# A nanobody against ribosomal protein mL53

An asparagine on one of the target's helices sits amid the binder's loops, its amide able both to donate and to accept hydrogen bonds. The target is large ribosomal subunit protein mL53 from Dimargaritaceae, possibly just one domain of it, and the binder is a 113-residue nanobody. All structures and binding outcomes here are computed, and none has been measured.

Target sequence: MLKFVNQVKVTFTPYGEAAGSAKLFLNRILTNDNLASNPKCKLDVKTPEDINTVPSVQIVFRDGKDMQFNATRMKPEELVEAMTKYSRKLQEEEDNRG

Starting nanobody: QVQLQESGGGLVQAGGSLRLSCAASGNEDDIKNMGWYRQAPGKEREFVAAIYGDVYTKYADSVKGRFTISRDNAKNTVYLQMNSLKPEDTAVYYCASRFGEYWGQGTQVTVSS

Co-folded model of the target and the binder:
């Protein structure tokens, strides 16, 4: 799921109620298999002290696509699907270049 | 059900060392991403260090080079080795899993000058 991702930047306060989707997104993508699939993916997880921090997710793909989300009202499934769907598109393009 | 139990806190002189332990129980998905936070009196809880999966680590700038996070998967235990301790490291240290979905009760670290 991280093969085509150059950078993931996630910002949230760890005890704020608004951060639930950002936390779940991170927990779903940070597996040993995903980390091994792209060791060069830059992972930037920031947990500032300010409890009013707006949770955010930024995903930068290998082709330069830059997705940025305010995660306050998003479901974690929406964040994961946005990344996965675009990764499938890039995989299909790679397979077709053959 | 996740349970996190910290140990290893105490009183230490500045320049000294302590090793904190966090024994974790729960399913693998809930305890694979672990971290340490700390809270000094009158301050917000702040990030100290994290270990994601088996080997990916991150540190707060204030502790880089002095603190080392590690884990022993056979024991489901995460460690925080704290060297060159300073009075400003005085805080309650909390173990957290799944980016703060689960928290331990905390262990007090007091660094005297």

Numbering runs sequentially along each chain, without an antibody scheme. That asparagine is target N27, and the hydrophobic L26 and L30 lie nearby. Every substitution is in the binder, and each candidate is compared with the parent, the best design so far.

## 1. I31L+K32L+R98M

In CDR1, I31 has no steady contact, while K32 hydrogen-bonds to the backbone of target N27 and rests against target T31. R98, in CDR3, packs against target N27. Predicted affinity worsens. The candidate cannot be placed reliably, so its contacts are unknown. Removing two charged side chains beside a polar patch may be the cost.

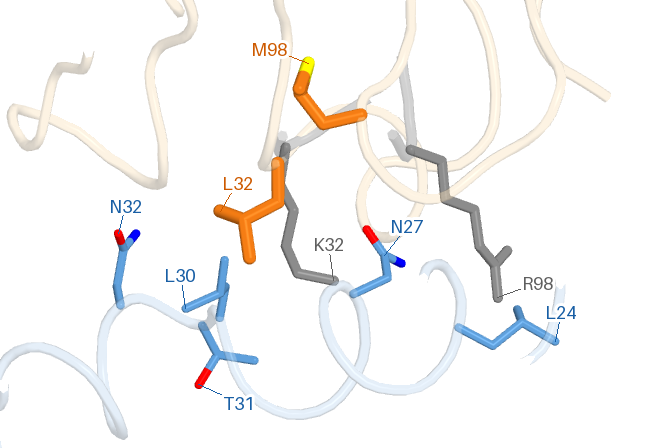
K32L and R98M overlaid on the parent's pose near target N27 and T31, with old side chains gray, new ones orange and target residues blue. These views use one predicted model apiece and draw its polar contacts as dashes; the text follows the consensus of the predictions, so the two can differ.

## 2. N33T+K58Y+E101Q

N33 hydrogen-bonds to target N27 and the backbone of target L30. K58 and E101 form salt bridges with target D44 and K23, respectively. The modelled grip loosens greatly, and no dependable pose emerges. Both charge pairs are removed along with the amide, so the loss cannot be assigned to one substitution.

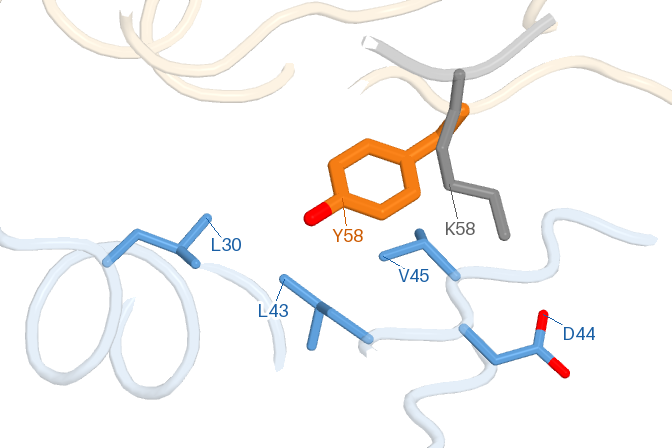
K58Y beside target L43, D44 and V45.

## 3. G53D

G53, in CDR2, only grazes target N32. The predicted outcome is a loss of affinity, with the binding position left uncertain. With the neighboring residues unchanged, there may be no comfortable place for an aspartate.

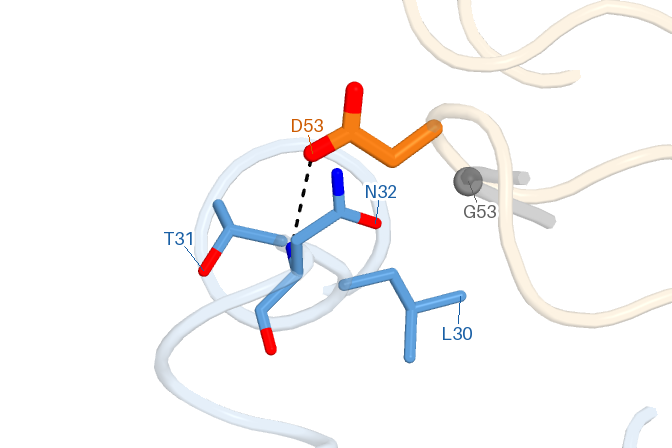
G53D beside target L30, T31 and N32.

## 4. D29V+N33T+G53R

D29 hydrogen-bonds to target N27 through both backbone and side chain, N33 bonds to target N27 and L30, and G53 skims target N32. Computed affinity falls sharply, and the complex is poorly defined. Valine cannot replace aspartate's side-chain hydrogen bond, although either other change could also contribute.

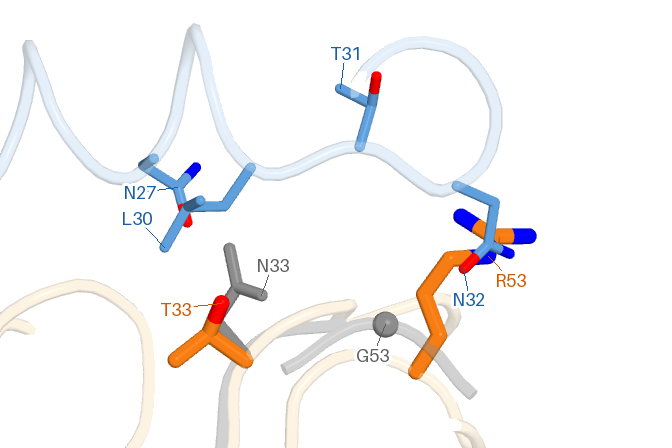
N33T and G53R overlaid on the parent's pose near target N27, L30 and N32.

## 5. N33S

This shortens the side chain linking target N27 to the backbone of target L30. The predicted grip becomes much looser, with no trustworthy placement. Serine probably cannot span both partners, which suggests that this arrangement of the complex depends on the amide.

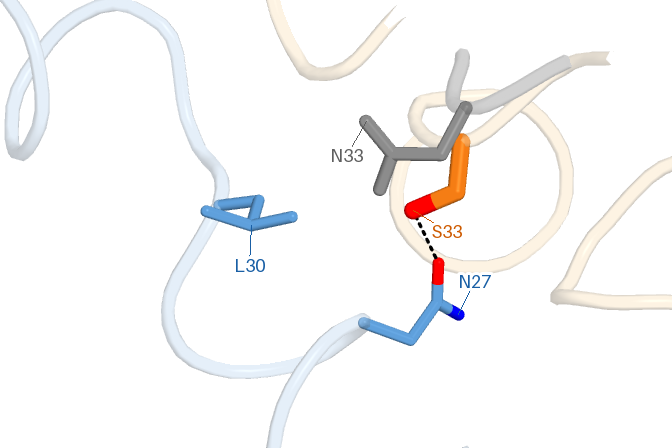
N33S beside target N27 and L30.

## 6. D29S+Y52V+G100S

D29 bonds to target N27, Y52 lies against target L30 and V45, and G100 brushes target P14 and K23. A large loss of affinity is predicted, and the pose is unresolved. All three CDRs change together, so no single cause stands out.

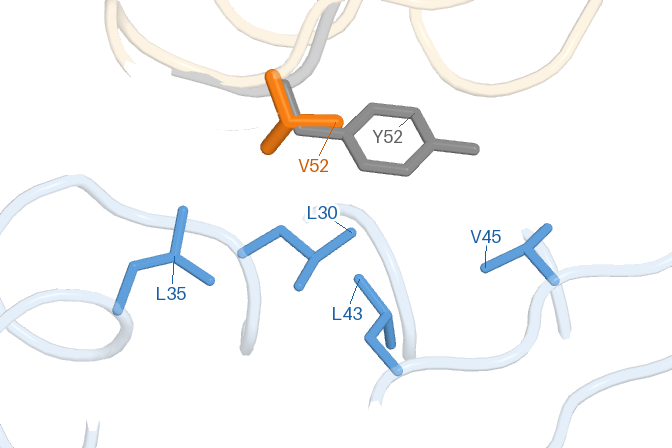
Y52V overlaid on the parent's pose near target L30, L35, L43 and V45.

## 7. F99E

The ring of F99 nestles among target F12, K23, L26, N27 and L30. Predicted affinity is far worse, and the binder finds no convincing position. Burying a carboxylate in this largely hydrophobic patch would cost it its water while giving up the ring's packing, a likely reason for the drop.

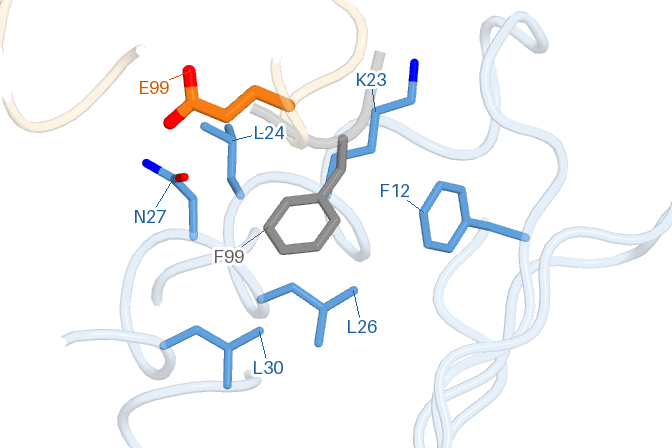
F99E overlaid on the parent's pose among target F12, K23, L26, N27 and L30.

## 8. N33R+G53S+G100L

N33 bonds to target N27 and L30, while G53 lightly touches target N32 and G100 skims target P14 and K23. The computed grip loosens, and the new contacts cannot be read reliably. Every replacement is larger than the original, so crowding is plausible.

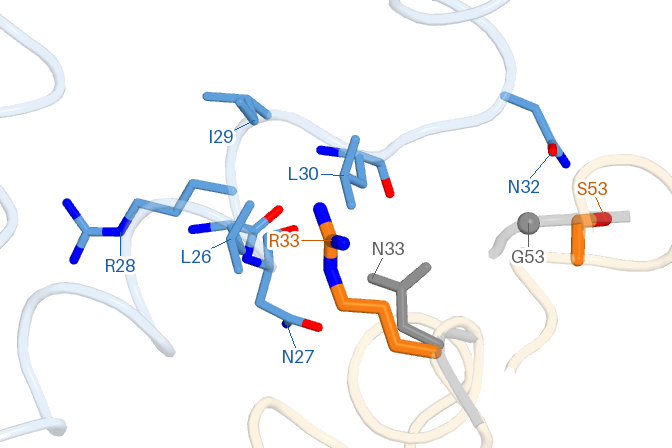
N33R and G53S overlaid on the parent's pose near target N27, L30 and N32.

## 9. Y52S+R98H+F99W

Y52 covers target L30 and V45, R98 leans on target N27, and F99 fills the patch around target L26. The prediction is a loss of affinity, without a settled pose. Tryptophan keeps an aromatic ring at 99, but its effect cannot be separated from the other two changes.

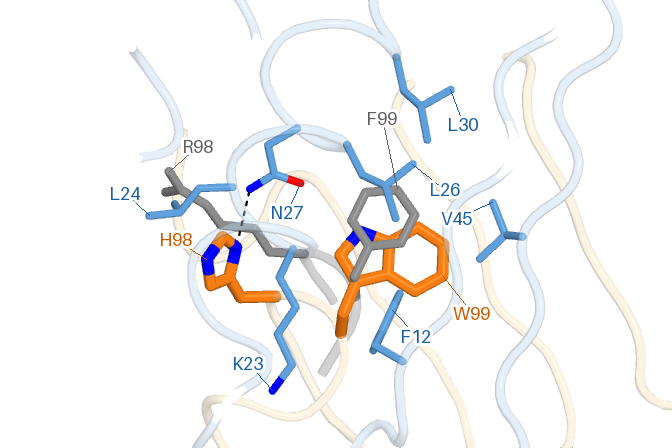
F99W and R98H near target K23, L26, N27 and L30.

## 10. G53K+Y56D+R98L

G53 sits at the edge of target N32 and R98 against target N27. Y56 packs against target L43 and hydrogen-bonds to its backbone. Modelled affinity drops steeply, leaving the placement in doubt. A short, charged aspartate seems a poor match for the leucine, though that change is not tested alone.

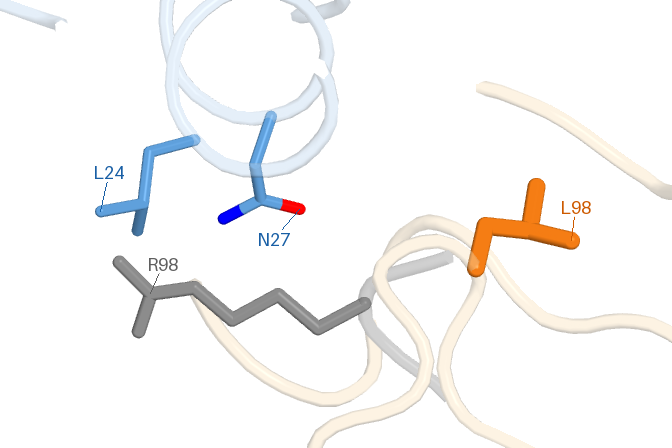
R98L overlaid on the parent's pose beside target L24 and N27.

## 11. G100I

G100 makes only glancing contact with target P14 and K23. The expected grip is much weaker, and no reliable complex forms in the model. Glycine may be needed for lack of room, or because CDR3 uses a backbone shape that other residues resist.

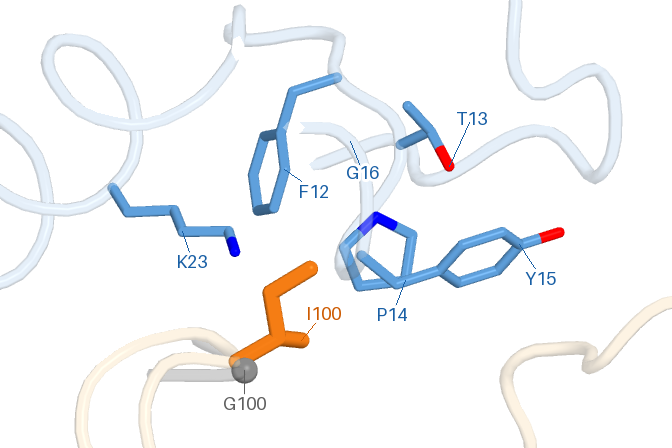
G100I overlaid on the parent's pose near target F12, P14, Y15 and K23.

## 12. Y52I

Y52 rests on target L30 and V45. The predicted outcome is lower affinity, with an uncertain pose. Isoleucine is hydrophobic, but its branched shape may not reproduce the ring's packing in this arrangement. The starting design is still the parent.

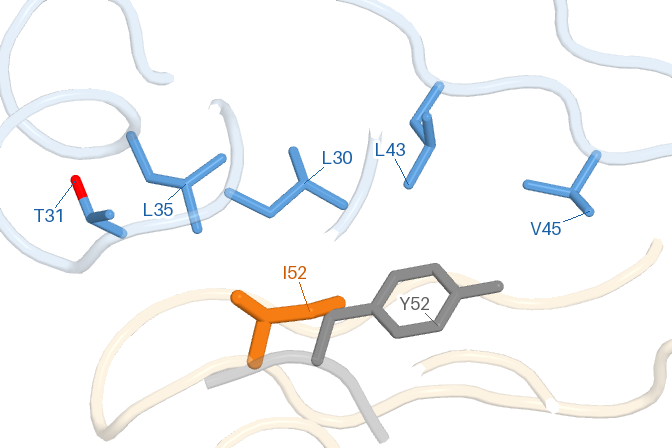
Y52I beside target L30, L35, L43 and V45.

## 13. N33S+Y52P+G53D

N33 bonds to target N27 and L30, Y52 packs against target L30 and V45, and G53 grazes target N32. Predicted affinity improves greatly, and this candidate becomes the parent.

The binder shifts on the target. P52 packs against target L30 and L35, while D53 lies against target T31 and N32 and hydrogen-bonds to the latter's backbone. S33 hardly reaches target N27, and D29 and K32 lose their hydrogen bonds to it. In the framework, Y37 gains contact with target T47, E44 with target P48, and Q39 hydrogen-bonds to target E49.

N33S and G53D each lowered predicted affinity alone, so their effects depend on context. Proline may reshape CDR2 to suit a pose that no longer needs the amide at 33. Y52P is never tested alone, however, so the gain belongs to the combination.

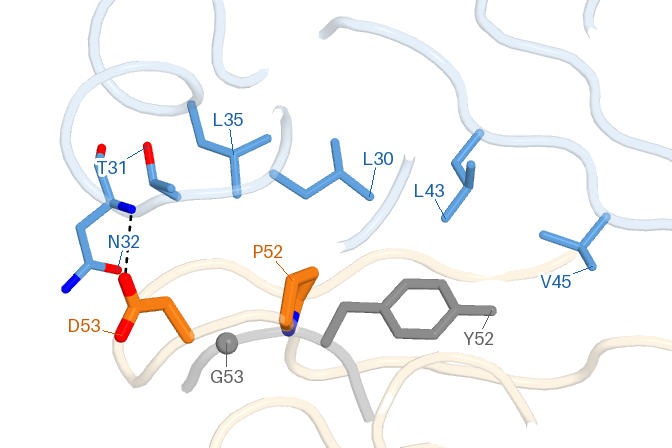
Y52P and G53D beside target L30, T31, N32 and L35.

## 14. P52F+D53F+R98Y

P52 contacts target L30 and L35, and D53 engages target T31 and N32. R98 packs against target N27 and bonds to it through its own backbone. The modelled grip loosens severely, and the pose becomes unreliable. Three aromatic replacements may be too bulky for the shifted interface.

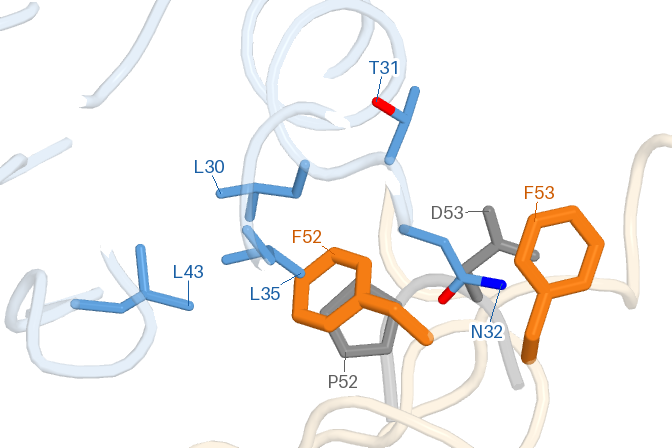
P52F and D53F overlaid on the parent's pose near target L30, T31, N32 and L35.

## 15. K58R

In this parent, K58 hydrogen-bonds to the backbones of target P39 and C41 and packs against target L43. A loss of affinity is predicted. R58 keeps the contacts with target C41 and L43 but bonds to the backbone of target N38 instead of P39, and binder Y56 loses its packing on target P39. The charge is unchanged, so arginine's broader tip probably fits this loop less well.

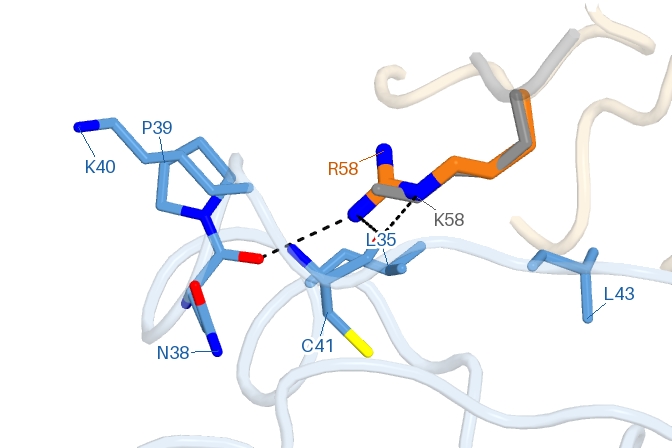
K58R beside target N38, P39, C41 and L43.

## 16. D53T+K58W+F99Q

D53 engages target T31 and N32, K58 bonds to the backbone of target P39 and C41, and F99 now packs against target L26, N27, L30 and L43. Computed affinity is far worse, with no credible placement. A polar residue at 99 again accompanies a large drop, though the other substitutions may share responsibility.

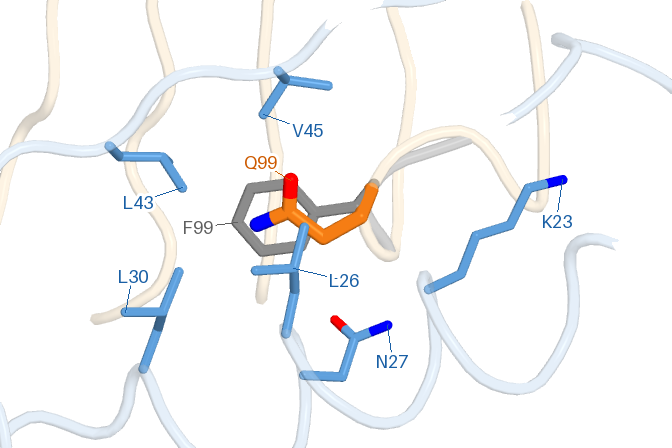
F99Q overlaid on the parent's pose among target L26, N27, L30 and L43.

## 17. G100S

The backbone of G100 now hydrogen-bonds to target K23. The predicted grip weakens greatly, and the binder's position is unclear. Even a small side chain is costly, which, as with isoleucine, suggests a need for glycine's size or backbone freedom.

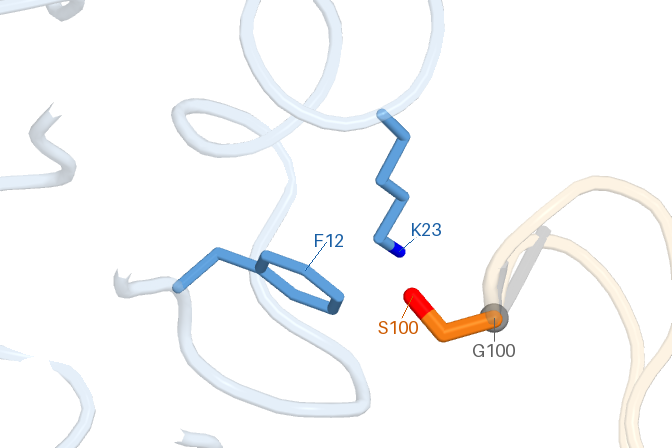
G100S overlaid on the parent's pose beside target F12 and K23.

## 18. D54T

D54 hydrogen-bonds to target N32 through both backbone and side chain. The predicted outcome is a gain of affinity, and the substitution is carried forward. T54 preserves that bonding, and the backbone of binder V55 now bonds to target N32 too. Threonine may settle the loop more closely around the asparagine, perhaps helped by removing a negative charge next to D53.

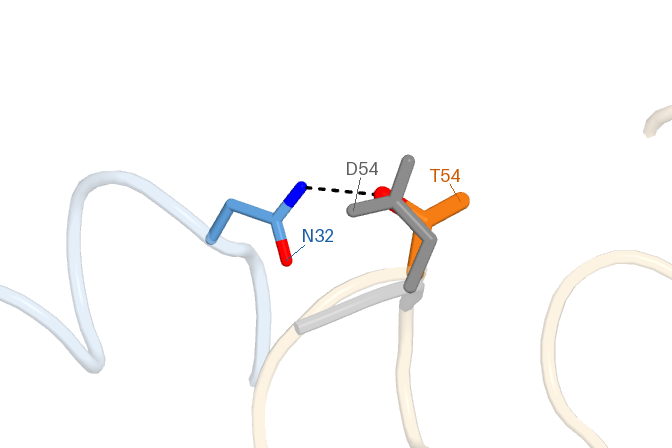
D54T beside target N32.

## 19. D53G+T54D+R98L

D53 engages target T31 and N32, T54 bonds to target N32, and R98 only brushes target K23, L24 and N27. Predicted affinity worsens greatly, and the binder adopts a different pose. G53 just grazes target V45, D54 has no steady partner, and L98 packs against target L43. Losing the hold on target N32 is a plausible cause, although the three effects are not separable.

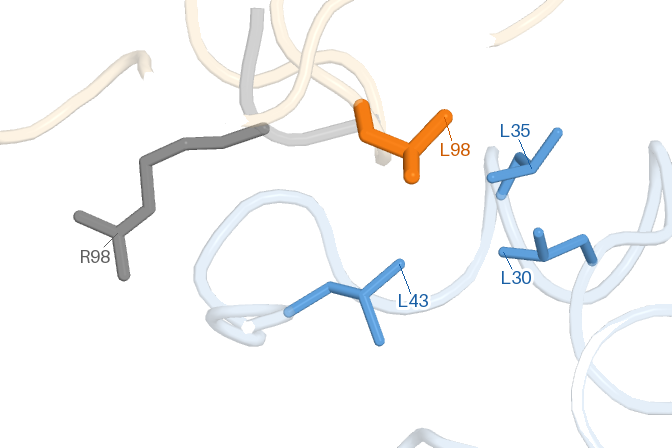
R98L near target L30, L35 and L43, with the parent overlaid on the new pose.

## The resulting design

The best design is candidate 18, which carries N33S+Y52P+G53D+D54T. It is predicted to bind far better than the start, and its modelled interface is moderately confident.

Final nanobody: QVQLQESGGGLVQAGGSLRLSCAASGNEDDIKSMGWYRQAPGKEREFVAAIPDTVYTKYADSVKGRFTISRDNAKNTVYLQMNSLKPEDTAVYYCASRFGEYWGQGTQVTVSS

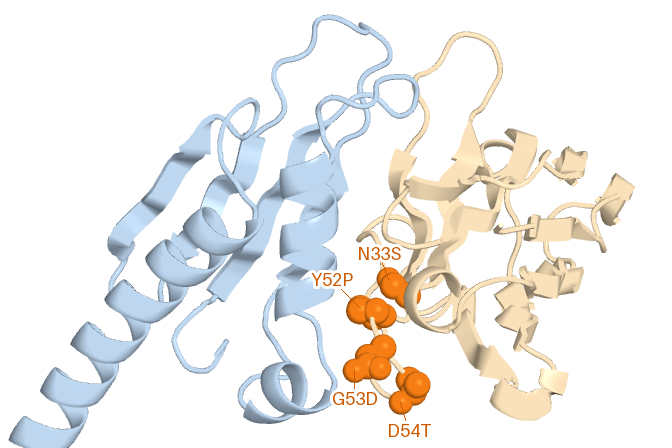
The final complex, with the target pale blue, the binder pale orange and side chains that differ from the start as orange spheres.

## What this target wants

The predictions favor a hydrophobic center with well-placed hydrogen bonds around it. Binder F99 covers target L26, L30 and L43, while compact P52 meets target L30 and L35. Short polar side chains, D53 and T54, join the V55 backbone in holding target N32. Y56 supplies a ring against target L35, A36 and P39, and lysine suits position 58 better than arginine. Glycine is favored at 100, where the backbone bonds to target K23.

The framework extends the interface, though it is never varied. Binder Q39 and E44 bond to target E49, R45 and W103 pack against target P14, and D61 pairs with target K42.

The predictions argue against a charged or polar residue at 99, a side chain at 100 and, less certainly, bulky rings at 52 and 53. They also favor keeping S33, P52 and D53 together, since two of these are unfavorable when introduced alone.